A minibinder against a phage gp6-like head-tail connector protein

The starting design was a small helical protein modelled with its first, second and fifth helices against a largely helical target, a phage gp6-like head-tail connector protein from Pseudoxanthomonas, or possibly one domain of it. All structures and binding effects described here were computed, and none was measured experimentally.

Target sequence: MITVVDLRAFVRVIGDDLDDQLVLALTAGRAEAAAYLGRTPDEEVTDEAMGTLYLARSHFDDADADRCRQVGRLLLFPFRVGSGVGGA

Starting binder sequence: QTLAELADTPQFRAREDAFFLFMKRMKEQKAAAGGSTDVVTEANVRRLLREAVDEVAAKRGIKTLEQRNSHFPPRMREAMVFFAIDELQ

Folding the sequences together gives this model.
């Protein structure tokens, strides 16, 4: 389960002064991950959590947003319905 | 190990660097072709991925097969191939 603490550490913010913004970014990242996957991401699966975390960062950190979005989508891609990559 | 710590591992950073270089070059080829998807073939995508992985591996001193497999797992390289085809077509 991703927490605001995980996102804060990932974006290297010290203290909790930006937590309201981080909560919004995490909410947006979860919504974007769900839209991409076609379902709610399973945050107990490492790559789904990492992919969601990268998407959340893309909603907080404008300088790296495009990079974070691409990496997040790559990490989630094998779990998309119909991708064929994660299937047996 | 936290998600932030995992993202900072040498293995993950090498994958991210190779992926980004690979996608940048695919987009450059597509742009040079006027936005045409004719360059987005599996053979060309695999070639550009191999070249990007080789370049990042050389820069980071990743030499043995075991090191290459730990930094660029075959499953993850396959994901990059099909992601690029899906994303750029």

In the binder's first helix, Leu3 and Leu6 met the target around Met50, Ala4 and Ala7 lay against target Phe10, and Asp8 paired with target Arg12. From the second helix, Phe12 rested on target Met50, Tyr54 and Leu75, while Glu16, Asp17, Phe19 and Phe20 lined the target helix running from Arg67 to Leu74. The fifth helix set Met80, Phe82 and Phe83 against the surface around target Leu74 and Phe77, with Asp86 and Glu87 forming salt bridges to target Arg80 and Arg73, respectively. Each variant altered only the binder and was compared with the working design, the best found up to that point.

The change p.Lys27Ser was predicted to leave binding essentially unchanged. The lysine, in the second helix, had only grazed target Gln70, and the shorter serine made no lasting contact, so there was apparently little to lose. The starting design was retained.

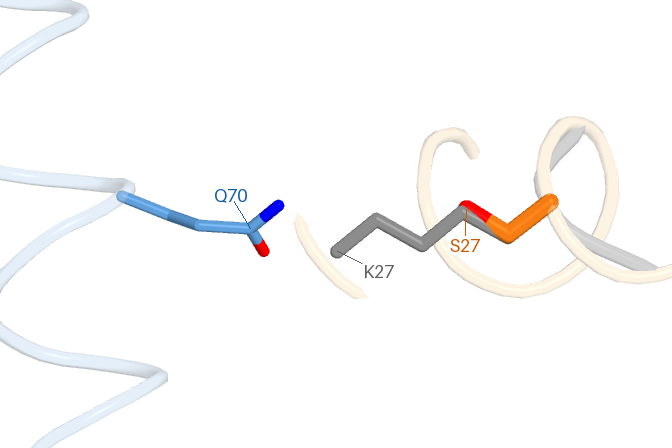
The p.Lys27Ser change near target Gln70, with the old side chain in gray, the new one in orange and target residues in blue. Each close-up shows one of several predicted models, with close polar atoms joined by dashes; the text counts only contacts that most of the models share.

Together, p.Phe20Glu and p.Phe83Arg were predicted to impair binding severely. Glu20 gained a salt bridge to target Arg67, and Arg83 a hydrogen bond to target Tyr36. However, Arg83 also brought a positive charge close to target Arg73, which lost its salt bridge with binder Glu87. Repulsion and the loss of aromatic surface may have outweighed the new bonds, though neither change was tested alone. Both were discarded.

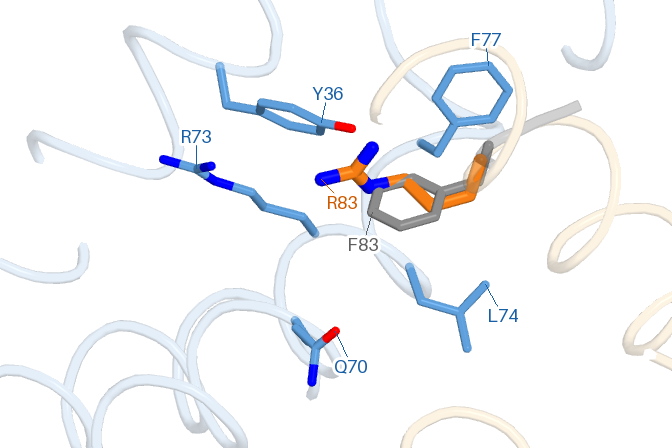
The p.Phe83Arg change with target Tyr36, Gln70, Arg73, Leu74 and Phe77.

Removing a ring from the fifth helix with p.Phe82Gly was predicted to strengthen binding. The phenylalanine had rested against target Phe77 and Val85, whereas glycine only skimmed Phe77. Nearby, binder Ala79 now met target Pro78 and binder Arg75 formed a salt bridge with target Asp47, while binder Phe20 reached target Val71. Glycine usually costs helix stability, but here the loss of bulk may have let the helix seat better. This variant became the working design.

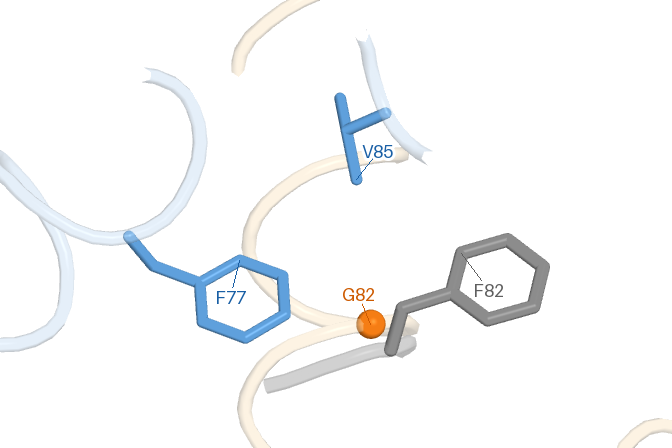
The p.Phe82Gly change with target Phe77 and Val85.

The pair p.Phe19Tyr and p.Phe20Ile was predicted to weaken binding. Tyr19 added a hydrogen bond to the backbone of target Gln70 and a contact with target Val71. Ile20 kept target Arg67 but lost Gln70 and Val71, and binder Met76 came away from target Leu74. The new bond may not have repaid the cost of taking a hydroxyl out of water, but the two effects could not be separated. The pair was dropped.

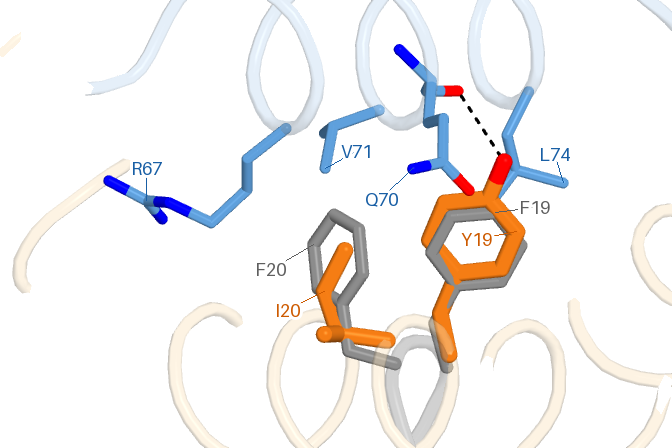
The p.Phe19Tyr and p.Phe20Ile changes with target Arg67, Gln70, Val71 and Leu74.

With p.Phe20Asn and p.Arg75Lys, predicted binding stayed about level. Asn20 touched only target Arg67, and Lys75 did not maintain the salt bridge to target Asp47. Binder Met23, Lys27 and Phe83 all picked up target Gln70, perhaps compensating. Neither the ring nor the salt bridge appeared essential, and the working design stood.

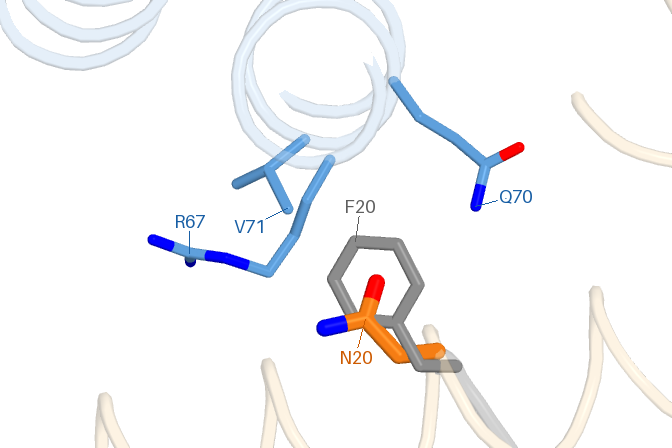
The p.Phe20Asn change with target Arg67, Gln70 and Val71.

Combining p.Phe12Tyr with p.Ala79Gly had no appreciable predicted effect. Phe12 had occupied a hydrophobic patch of target Met50, Tyr54, Val71 and Leu75; of these, tyrosine kept only Met50, and it hydrogen-bonded to target Asp47, which lost binder Arg75. Gly79 had just a glancing contact with target Pro78. The trade of nonpolar contact for a polar bond seemed roughly even, and was not adopted.

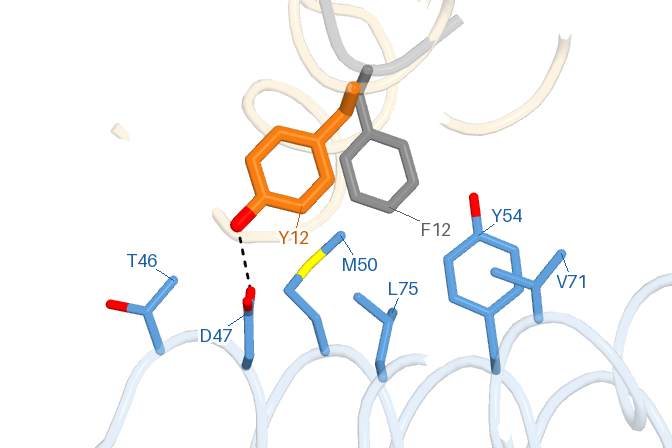
The p.Phe12Tyr change with target Thr46, Asp47, Met50, Tyr54, Val71 and Leu75.

The neighbouring changes p.Arg15Met and p.Glu16Val were predicted to improve binding. Arg15 had made no lasting contact, and methionine brushed target Leu74. Val16 gave up the glutamate's hydrogen bond and contact with target Tyr54 but stayed against target Val71, while binder Met76 gained target Leu75. Uncharged side chains plausibly suited this greasy surface, since charged groups are costly to strip of water, although the credit could not be divided. Both changes joined Gly82 in the working design.

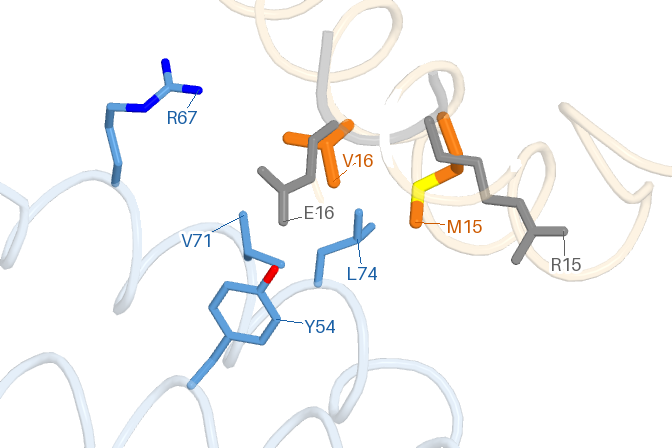
The p.Glu16Val and p.Arg15Met changes with target Tyr54, Arg67, Val71 and Leu74.

In the first helix, p.Ala4Leu was predicted to impair binding. Leucine touched target Ala9 and Phe10 just as alanine had, but binder Ala7 lost its hold on Phe10. The larger side chain probably propped the helix away from a surface where alanine already fitted, and it was not kept.

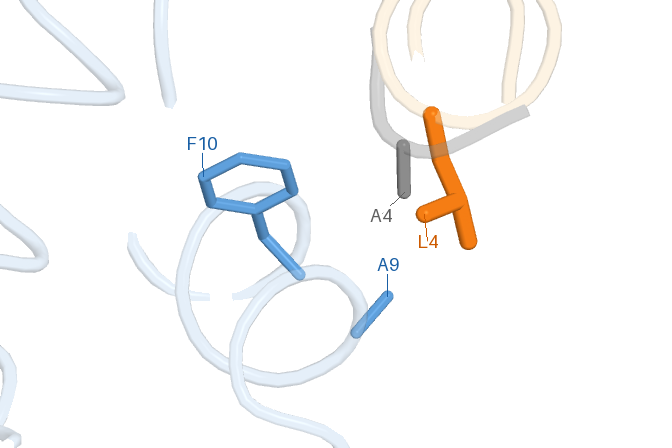
The p.Ala4Leu change with target Ala9 and Phe10.

A variant carrying p.Phe20Val and p.Leu48Lys was predicted to bind about as well as the working design, and did not replace it. Position 48, in the third helix, stayed clear of the target. Val20 lost target Gln70 and Val71, but binder Met23 and Phe19, respectively, took these up, suggesting that neighbours could cover for the missing ring.

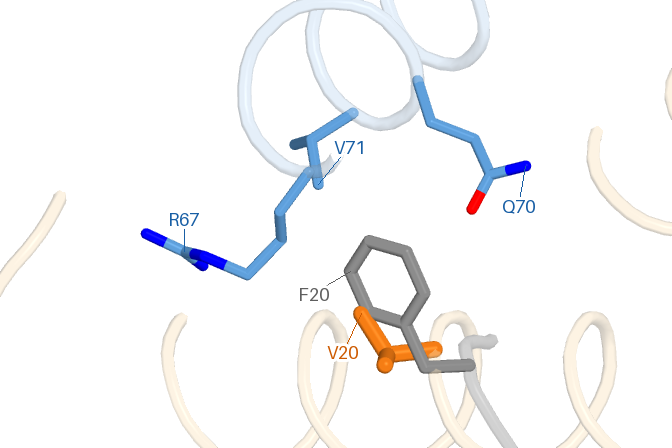
The p.Phe20Val change with target Arg67, Gln70 and Val71.

Shortening an acid with p.Glu87Asp made little difference to predicted binding. In the working design, Glu87 no longer paired with target Arg73 and only grazed target Gln70, so the aspartate's failure to reach the target seemed to cost little. Glutamate was retained.

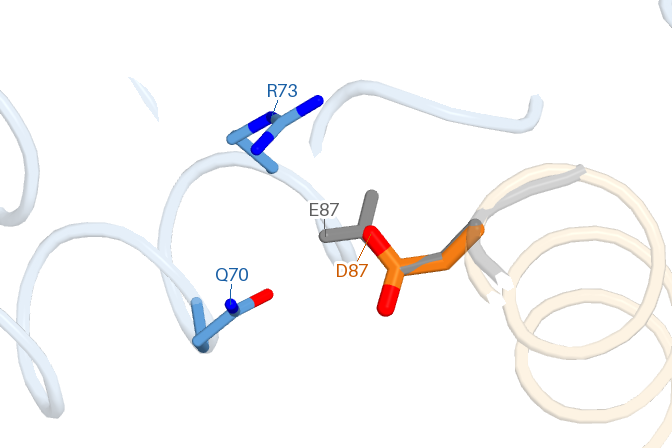
The p.Glu87Asp change with target Gln70 and Arg73.

The change p.Ala79Leu was predicted to weaken binding. Leucine added target Leu74 and Phe77 to the alanine's contact with Pro78. In the second helix, however, binder Phe12 lost target Leu75, and binder Phe20 lost target Gln70 and Val71. Extra bulk beneath the fifth helix may have shifted the whole binder, a cost that new salt bridges to target Arg67 and Arg73 did not offset. Alanine stayed.

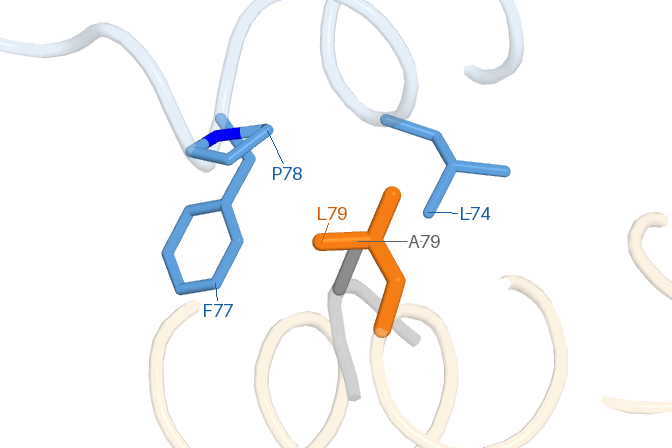
The p.Ala79Leu change with target Leu74, Phe77 and Pro78.

Introducing p.Met15Ile with p.Phe20Tyr was predicted to weaken binding sharply. Ile15 lost the light touch on target Leu74, and Tyr20 kept only target Arg67. These contacts did not explain so large an effect, because asparagine and valine at position 20 had given up the same partners without penalty. Neither change was carried forward.

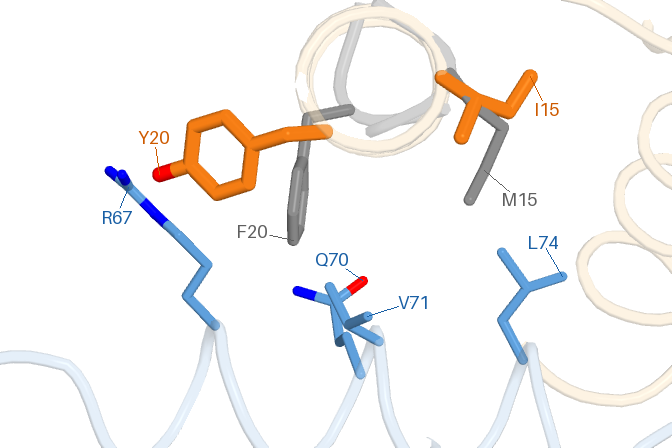
The p.Phe20Tyr and p.Met15Ile changes with target Arg67, Gln70, Val71 and Leu74.

The combination of p.Leu6Asp and p.Arg75Asn was predicted to impair binding and was set aside. Asp6 still lay against target Met50, putting a carboxylate on a nonpolar side chain, while Asn75 lost the salt bridge to target Asp47. Since other variants had tolerated losing that bridge, the aspartate was the likelier cause, though it was not isolated.

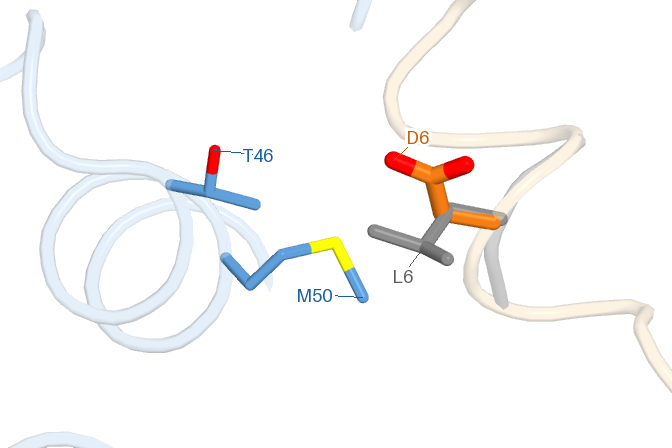
The p.Leu6Asp change with target Thr46 and Met50.

For p.Arg75Met with p.Ala79Lys, the prediction was a large weakening of binding. Met75 made no stable contact, and Lys79 took over the salt bridge to target Asp47 while still touching Pro78. Binder Phe12 and Met76 both lost target Leu75, and binder Phe20 lost target Val71. The resemblance to the Leu79 variant suggested crowding at position 79, although Met75 may have contributed. The pair was rejected.

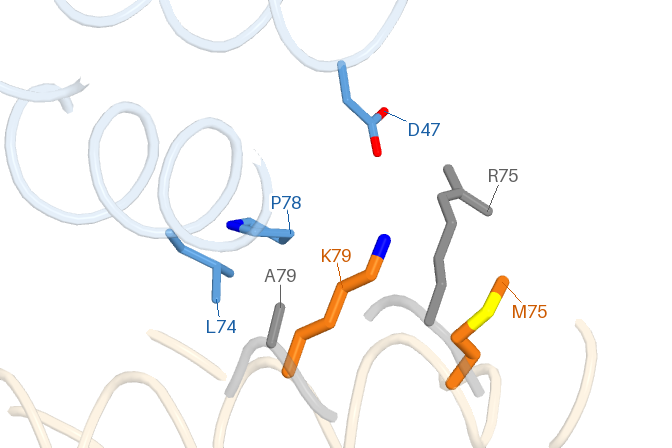
The p.Ala79Lys and p.Arg75Met changes with target Asp47, Leu74 and Pro78.

Neutralizing an acid with p.Asp86Asn left predicted binding much the same. Asparagine stayed against target Phe77 but lost the salt bridge to target Arg80, implying that this charge pair contributed little. The working design was unchanged.

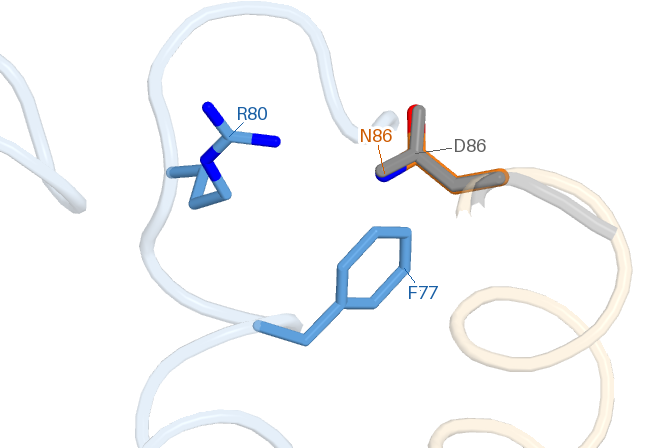
The p.Asp86Asn change with target Phe77 and Arg80.

At the same position, p.Asp86Gln was predicted neither to strengthen nor to weaken binding noticeably. The longer amide kept target Phe77 and replaced the salt bridge with hydrogen bonds to target Tyr36 and Arg80. Water probably competed well for these polar groups, and aspartate remained.

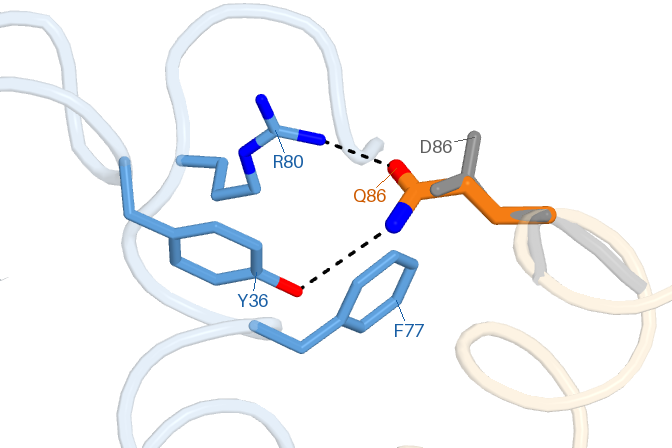
The p.Asp86Gln change with target Tyr36, Phe77 and Arg80.

On its own, p.Phe20Met was predicted to be about neutral. The flexible methionine preserved contact with target Arg67 and Gln70, and binder Phe19 took over target Val71. This showed most directly that the model did not require a ring here, but gave no reason to replace it.

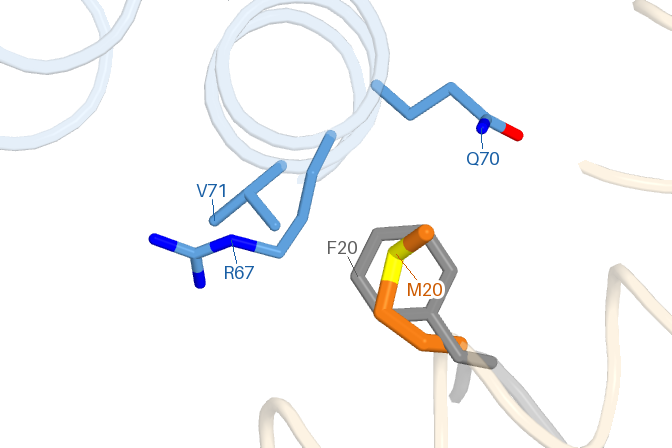
The p.Phe20Met change with target Arg67, Gln70 and Val71.

Predicted binding held steady with p.Met80Lys and p.Phe83Tyr, which were not adopted. Lys80 lay against target Leu74 as methionine had, presumably through its hydrocarbon stem. Tyr83 kept the phenylalanine's contacts with target Arg73, Leu74 and Phe77, suggesting room for a hydroxyl.

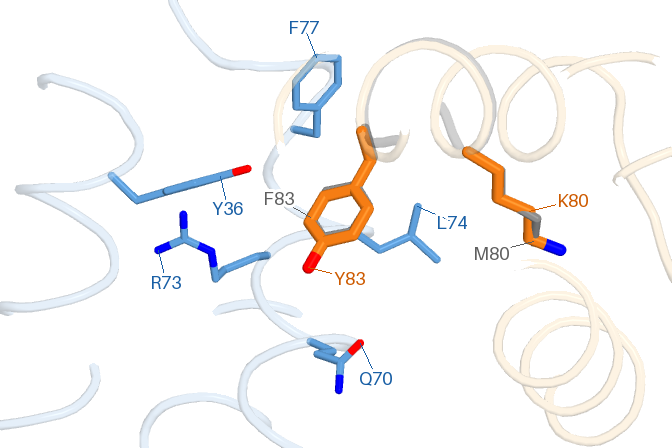
The p.Phe83Tyr and p.Met80Lys changes with target Tyr36, Gln70, Arg73, Leu74 and Phe77.

Pairing p.Arg75Tyr with p.Phe83Tyr produced no clear shift in predicted binding. Tyr75 exchanged the salt bridge for a hydrogen bond to target Asp47 and reached target Pro78. Tyr83 traded target Phe77 for Gln70, while binder Ala79 picked up Phe77. The contacts seemed redistributed rather than improved, and the working design stood.

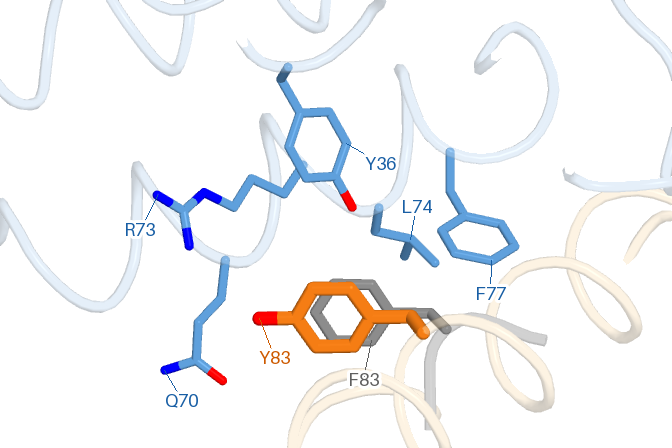
The p.Phe83Tyr change with target Tyr36, Gln70, Arg73, Leu74 and Phe77.

The best design overall carried p.Arg15Met, p.Glu16Val and p.Phe82Gly. It was predicted to bind far more strongly than the starting design, and its interface was modelled with confidence.

Final binder sequence: QTLAELADTPQFRAMVDAFFLFMKRMKEQKAAAGGSTDVVTEANVRRLLREAVDEVAAKRGIKTLEQRNSHFPPRMREAMVGFAIDELQ

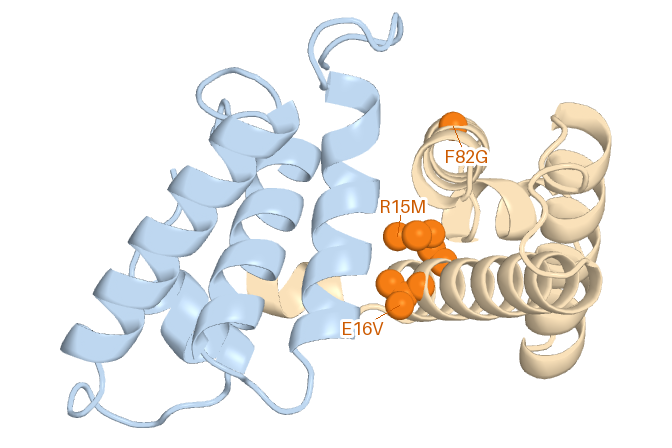
The final complex, with the target in pale blue, the binder in pale orange and side chains that differ from the start as orange spheres.

The predictions favored a close, mostly nonpolar fit. Binder Leu3, Leu6 and Phe12 covered the region around target Met50; Val16 and Phe19 met target Val71 and Leu74, respectively; and Met76, Met80 and Phe83 gathered around Leu74. Methionine at binder position 15 with valine at 16 was preferred to the charged pair, and phenylalanine or tyrosine served at 83. Small residues were favored at binder positions 4, 79 and 82, facing target Phe10, Pro78 and Phe77, where larger ones touched more locally yet gave weaker predicted binding.

Binder positions 27, 75, 86 and 87 tolerated substitution, as did position 20 with methionine, valine or asparagine, though variants containing glutamate, isoleucine or tyrosine there fared worse. The predictions argued against added bulk at the close-fitting sites and, less certainly because the changes came in pairs, against an acid on target Met50 or a positive charge beside target Arg73. Extra hydrogen bonds and salt bridges gave no evident predicted gain, least of all when they came at the expense of the hydrophobic fit.